# Nanobody interactions with a DUF3168 protein

The target was a DUF3168 domain-containing protein from Eggerthellaceae.

Target sequence: MDARELRRLLLETGMEVHYGHFTGDHPMPYLTYREVGTRDMSADNRALVRTRRWDIDLYTRGKQPEASAKVEALLDAHGIRFSATEYEAADGAFLQTVYEVRLMA

Starting nanobody, numbered sequentially like the target: QVQLVESGGGLVQAGGSLRLSCAVSGRTLDNYDVGWFRQAPGKEREFVATIEWGLGDTLYADSVKGRFTISRDTAKNMVFLQMNSLKIEDTALYYCAVIRGIAIRGGKVTVSYVYWGQGTQVTVSS

Predicted structure:
Amino acid sequence: MDARELRRLLLETGMEVHYGHFTGDHPMPYLTYREVGTRDMSADNRALVRTRRWDIDLYTRGKQPEASAKVEALLDAHGIRFSATEYEAADGAFLQTVYEVRLMA
Amino acid sequence: QVQLVESGGGLVQAGGSLRLSCAVSGRTLDNYDVGWFRQAPGKEREFVATIEWGLGDTLYADSVKGRFTISRDTAKNMVFLQMNSLKIEDTALYYCAVIRGIAIRGGKVTVSYVYWGQGTQVTVSS
Repeated sequence: MDARELRRLLLETGMEVHYGHFTGDHPMPYLTYREVGTRDMSADNRALVRTRRWDIDLYTRGKQPEASAKVEALLDAHGIRFSATEYEAADGAFLQTVYEVRLMA
Repeated sequence: QVQLVESGGGLVQAGGSLRLSCAVSGRTLDNYDVGWFRQAPGKEREFVATIEWGLGDTLYADSVKGRFTISRDTAKNMVFLQMNSLKIEDTALYYCAVIRGIAIRGGKVTVSYVYWGQGTQVTVSS
């Protein structure tokens, strides 16, 4: 799955979807996705198996279980394993849920 | 335990330059931004600059763009802020921060952060 396929997939949530990290002022909820720049090295002295790490960030005003459920259901439906971590903005302006995924290149 | 240690602050004349450093220990930074914020006396802490650790993408406050440059040394887990053409209004306590998310709300940059440093003072005199 490549970046264009991932974007197409995320758009099925009905939210705005933006590539990158610094994407501007958007109405919440919205999604960002980006490739994480550091790749894992291979194990066992063999050639590295090519995977790409991606972060899918969900930005919401406060906790919005319906928004996170849409993202998680979409990832589950496509067999994409993820780990999720929530971060709160210091001033309470937003809640960020980060979905870390690995995709074959 | 994560520590952020800022250094390089001091007294400088307007038009001068300083370079701030931030050493981060106790955490890998692959999924994070590291940035600089500042707080002048009687003002709220404001965003200055940030760099995405993985890909090196940068974001600057309008007030410093073109004068300040953020950079990183991934091998040493260090972030730098090169401050040129300093103005009196750049006088502030400068904080390093490890940041997980960034959003713009009503024209204001707002962050989710994980750790703050203690700050280093920059004083610009005429």

Every structure and binding outcome here came from computation, and nothing was measured.

## CDR3 against the target's loops and strands

The first candidate carried I104Y, in the nanobody's CDR3, where isoleucine had rested against target loop residues G24 and D25. It was a poorer predicted binder than the starting design, which remained the parent. The complex could not be modelled reliably, so no contacts explained the loss.

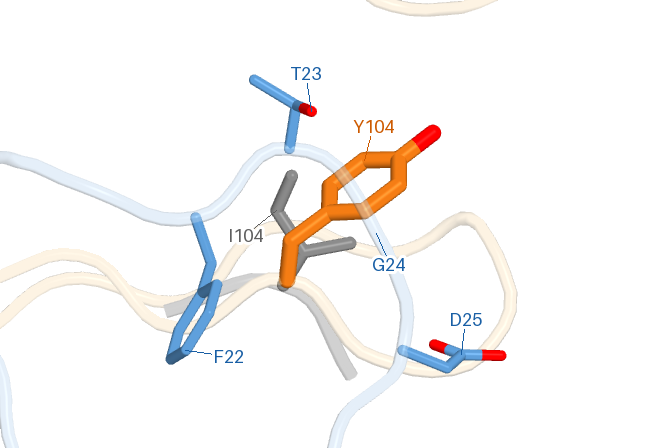
I104Y beside target F22, T23, G24 and D25, with the old side chain gray, the new one orange and target residues blue. The close-ups each come from a single predicted structure, whose polar contacts are dashed; the text follows the consensus of the predictions, so the two can differ.

R100L replaced a CDR3 arginine that formed a salt bridge with target D55, lay against Y87 and V98, and hydrogen-bonded to Q96 through its backbone, all near the like charge of R34. This candidate came out behind in the prediction. Its position on the target was uncertain, but leucine cannot form a salt bridge, which was a plausible cost.

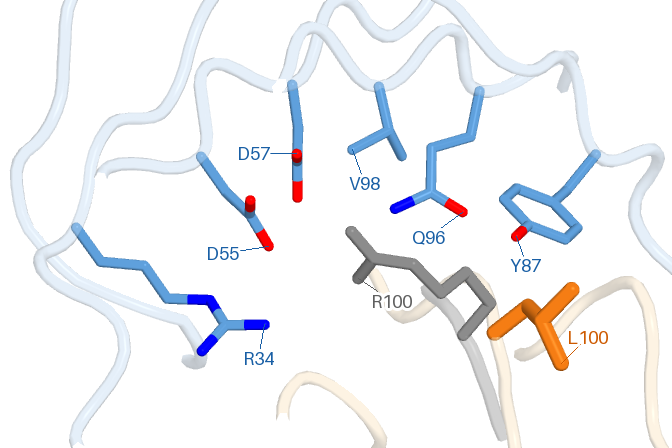
R100L laid onto the parent's pose, with target R34, D55, Y87, Q96 and V98.

## CDR2 and CDR3 along the target's surface

Next came E52Q+G54S+I104Y+T110S. In CDR2, E52 had formed a salt bridge with target R34, and G54 had grazed G37. In CDR3, I104 had met target G24 and D25, and T110 had leaned on A93 and F94. The combination was predicted to bind more tightly and became the parent.

Q52 now hydrogen-bonded to the backbone of target E35, and S54 touched V36. Y104 covered target F22 as well as G24 and D25, while S110 stayed against F94 and hydrogen-bonded to D91. Nanobody N31 also gained a hydrogen bond to target R53. The new polar contacts may have outweighed the lost salt bridge, but no single replacement could be credited, and I104Y alone had been expected to hurt.

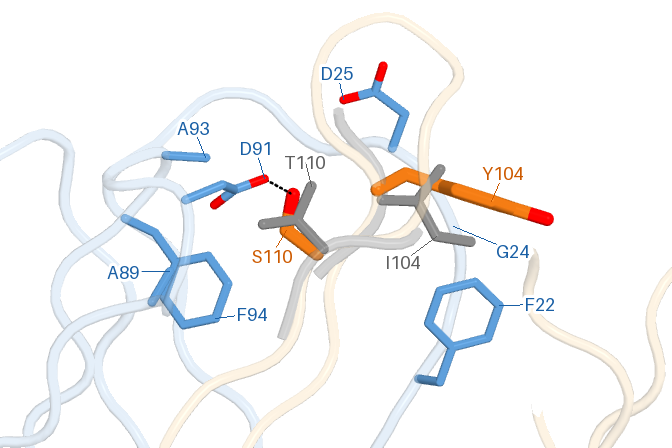
I104Y and T110S with target F22, G24, D25, D91, A93 and F94.

R100Y put an aromatic ring in place of the arginine linking the nanobody to target D55, Y87 and V98. Predicted binding was far weaker, and the model gave no dependable arrangement. Tyrosine offers packing surface and a hydroxyl but no positive charge, so it probably could not stand in beside D55.

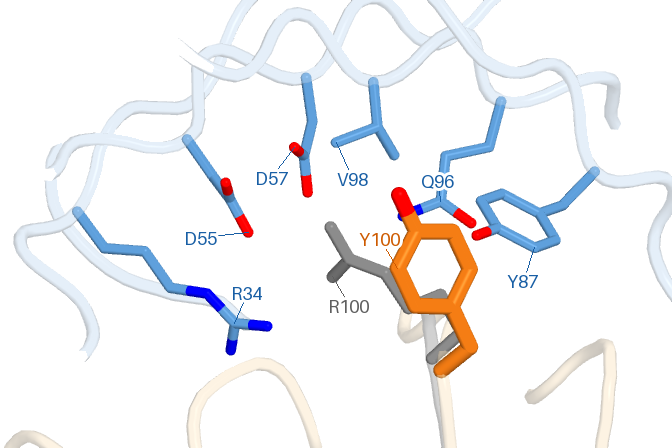
R100Y laid onto the parent's pose, with target R34, D55, Y87, Q96 and V98.

Y104G removed the nanobody ring lying across target F22, G24 and D25. The candidate came out level with the parent in the prediction and was not kept. Glycine only skimmed those residues, and nanobody R105 lost contact with target M28. The ring apparently was not essential in this parent.

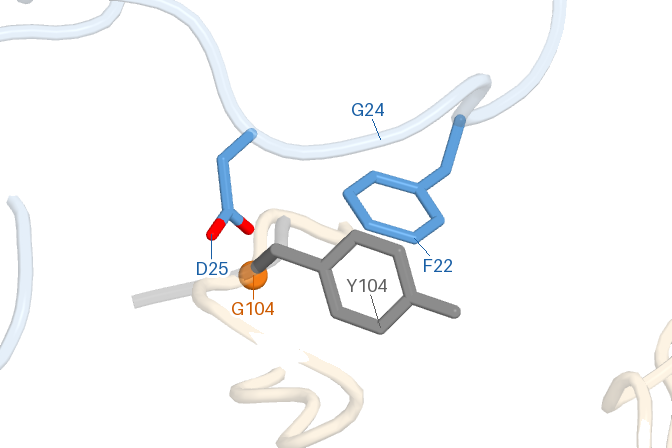
Y104G beside target F22, G24 and D25.

With R100Q, the nanobody's salt-bridge partner for target D55 became a neutral amide. This was a much poorer predicted binder, again without a trustworthy model of the complex. Glutamine can donate hydrogen bonds but is shorter and uncharged, suggesting that polarity alone was not enough.

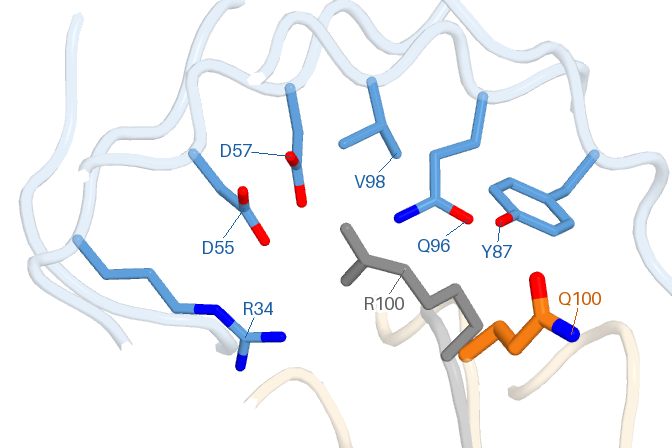
R100Q laid onto the parent's pose, with target R34, D55, Y87, Q96 and V98.

Q52V+D57P+A103S+Y113F changed both loops. Nanobody Q52 had bonded to the backbone of target E35, D57 had brushed Y19 and H21, and A103 had nestled against Y59 and F94. Y113 had no consistent partner. The candidate fell far behind in the prediction and could not be placed with confidence. Losing the Q52 hydrogen bond, constraining CDR2 with proline or putting a hydroxyl among aromatic rings could each have contributed, but their effects could not be separated.

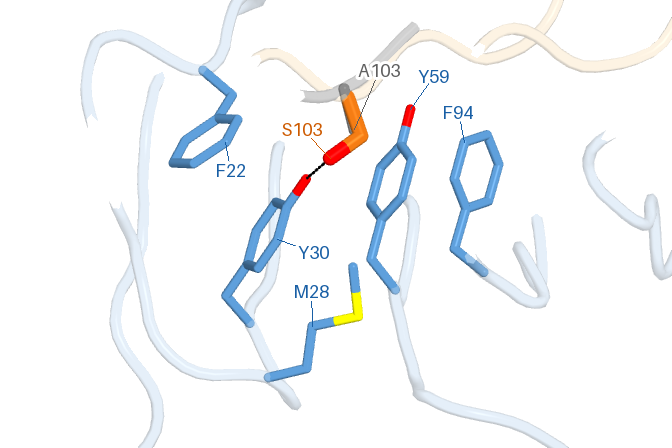
A103S with target F22, M28, Y30, Y59 and F94.

## The edges of the interface

Y113L replaced only that loosely engaged tyrosine near the end of CDR3. Predicted binding hardly moved, and the parent stayed. Leucine settled against target Y87, but nanobody R100 lost its backbone hydrogen bond to target Q96, so gain and loss may have cancelled.

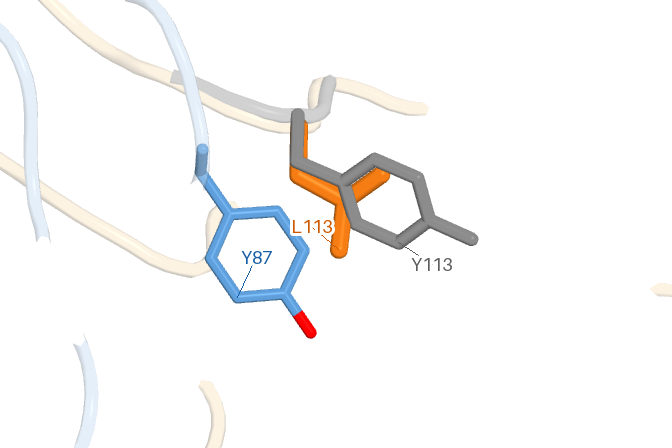
Y113L beside target Y87.

In CDR2, L59W enlarged a side chain that touched target F22. The replacement was expected neither to help nor to hurt, and was left behind. Tryptophan met the same F22, and nanobody S112 regained a contact with target Y87. There seemed to be room for the larger ring but little reward for it.

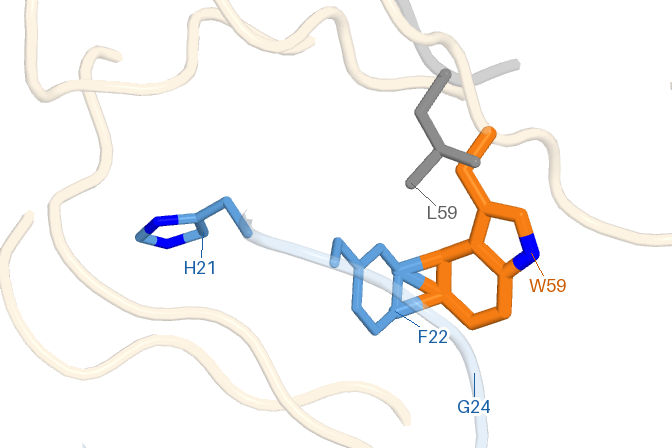
L59W with target H21, F22 and G24.

## The middle of CDR3

R105S shortened a nanobody arginine that lay against target M28 and A93, hydrogen-bonded to the A93 backbone and sat near positively charged R61. It was about as good a predicted binder as the parent, which stayed. Serine made only glancing contact with target R61 and A93. Relief from charge repulsion may have offset the lost interactions.

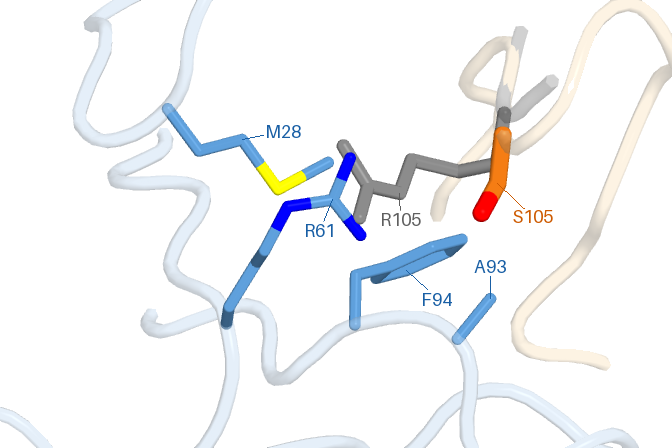
R105S with target M28, R61, A93 and F94.

G106S added a side chain where the nanobody's glycine had just reached target D25. The prediction was essentially unchanged, and serine was not retained. Its backbone hydrogen-bonded to D25, but nanobody D33 lost packing against target H21, and L59 and I102 drew away from F22. That may have been an even trade.

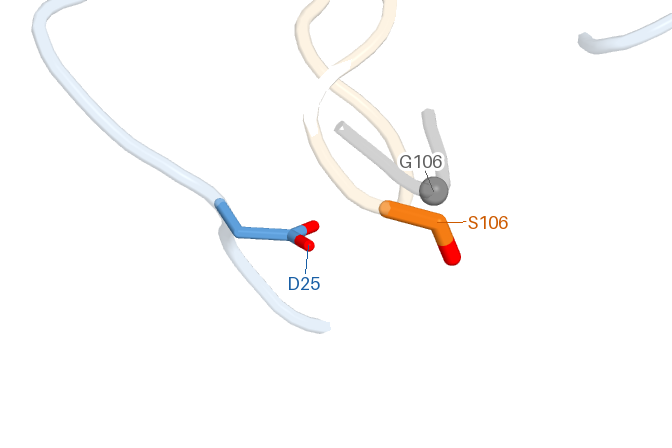
G106S beside target D25.

I102F replaced a nanobody isoleucine that touched target H21 and F22 and made a backbone hydrogen bond to Y59. The candidate came out ahead in the prediction and became the parent.

Phenylalanine kept the contacts with target H21 and Y59, though not F22. Around it, nanobody L59 shifted from target F22 to H21, Y104 reached T23, and the G107 backbone bonded to D25. Nanobody R100 also no longer sat close to target R34. A flat ring can pack well against histidine, and the benefit may have come partly from this wider resettling.

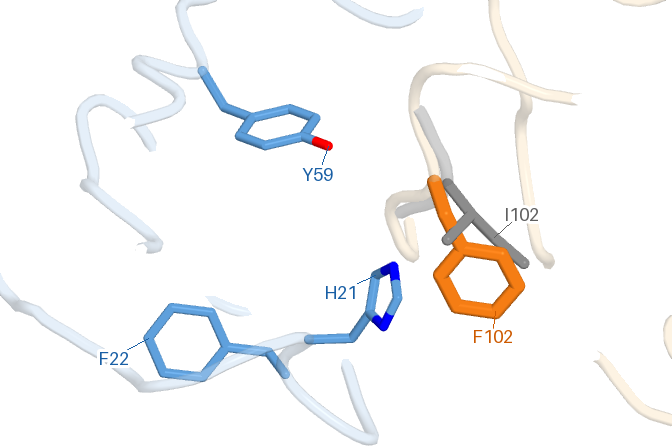
I102F with target H21, F22 and Y59.

Y104L exchanged the nanobody tyrosine, which now spanned target F22 through D25, for a branched side chain. It was predicted to bind more weakly. Leucine reached only F22 and G24. Nanobody R105 gave up target A93 for a salt bridge with D25, and G107 lost its bond to D25. Since glycine had been tolerated in an earlier parent, the cost may have come from this rearrangement more than from the smaller side chain.

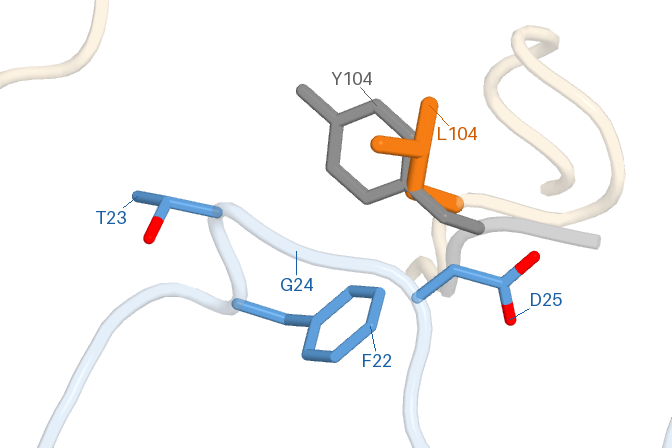
Y104L with target F22, T23, G24 and D25.

## CDR3 near target Y87, A93 and D55

Y113G removed a nanobody side chain that, in this parent, rested on target Y87. The result was a better predicted binder and the new parent. Glycine scarcely reached target Y87 and E88, but nanobody S112 now lay against Y87, and D30 formed a salt bridge with target R53. Removing bulk or freeing the backbone may have let the nanobody seat itself better, which would also fit the lack of gain from leucine.

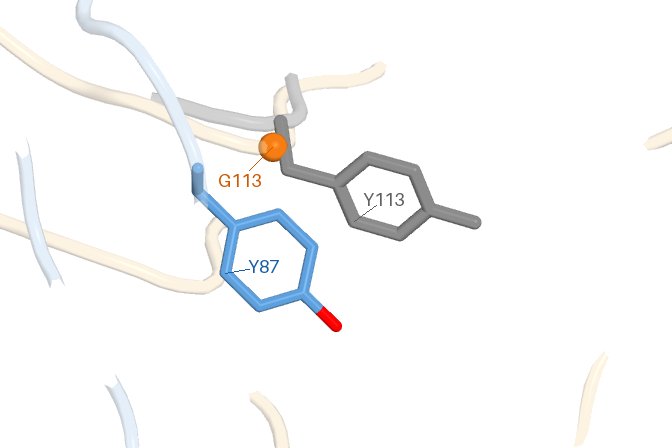
Y113G beside target Y87.

R105V replaced the nanobody arginine, now lying against target M28, R61 and A93 and still bonded to the A93 backbone. The change was expected to hurt. Valine kept only the A93 packing, and nanobody Y104 lost target F22, although T50 and L59 picked it up. Serine had shed similar contacts without penalty in an earlier parent, so valine's branched, nonpolar shape may have suited this loop less well. The contacts did not settle the question.

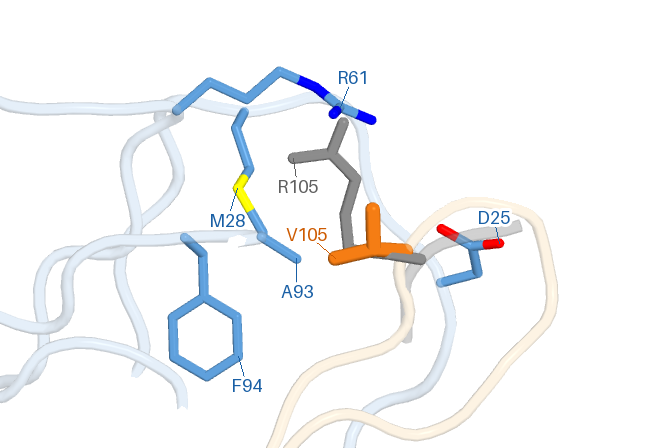
R105V with target D25, M28, R61, A93 and F94.

R100L was then made in the current parent, where the nanobody arginine formed salt bridges with both D55 and E100 of the target, packed against Y87 and V98, and bonded to Q96 through its backbone. The candidate was predicted to bind far more weakly. Leucine still touched target Y87, and its backbone bonded to R34 and Q96, but the salt bridges and V98 contact were gone. As with the other replacements here, the missing charge was the likeliest cause.

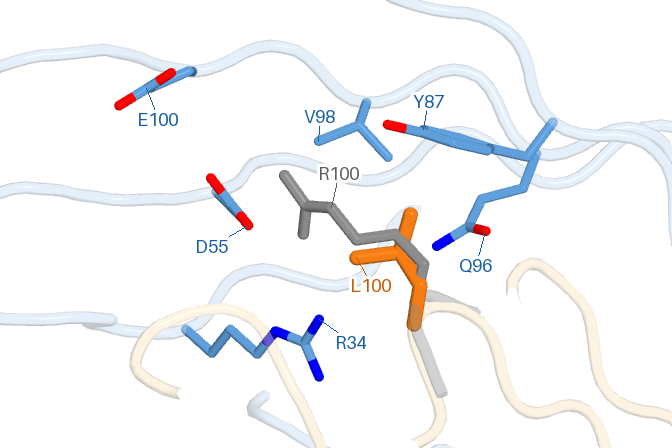
R100L with target R34, D55, Y87, Q96, V98 and E100.

## The whole interface

The best design carried E52Q+G54S+I102F+I104Y+T110S+Y113G. It was a far better predicted binder than the starting nanobody, with a confidently modelled interface.

Final sequence: QVQLVESGGGLVQAGGSLRLSCAVSGRTLDNYDVGWFRQAPGKEREFVATIQWSLGDTLYADSVKGRFTISRDTAKNMVFLQMNSLKIEDTALYYCAVIRGFAYRGGKVSVSGVYWGQGTQVTVSS

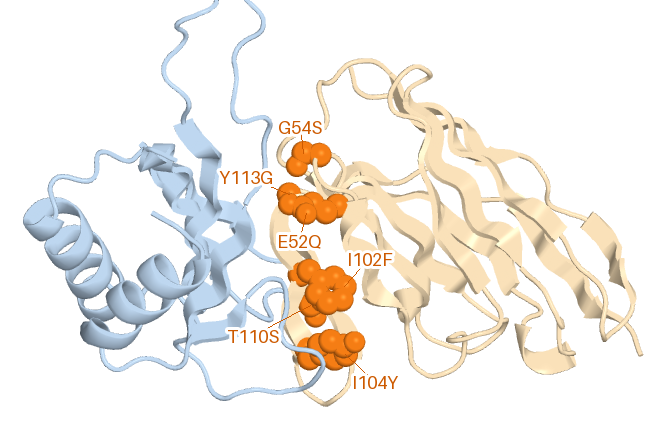
The final complex, with the target pale blue, the nanobody pale orange and the changed side chains as orange spheres.

The predictions most clearly favored arginine at nanobody position 100, pairing with target D55 and E100 while lying against Y87 and V98. Leucine, tyrosine and glutamine were all expected to hurt. They also favored phenylalanine at 102, against target H21, and glycine at 113, beside target Y87.

Polar Q52, S54 and S110 in the nanobody supplied hydrogen bonds to the target's E35 and V36 backbones and to D91, though they were favored only as a group with Y104. Nanobody A103 and S112 fitted small side chains against target F94, and D30 and D33 paired with target R53 and R34, but none of these was tested alone.

Extra contacts did not guarantee a predicted gain, as tryptophan at nanobody position 59 and serine at 106 showed. Positions 104 and 105 each accepted a small residue in an earlier parent, yet the predictions favored keeping tyrosine and arginine over leucine and valine there. Above all, they favored keeping the positive charge at 100.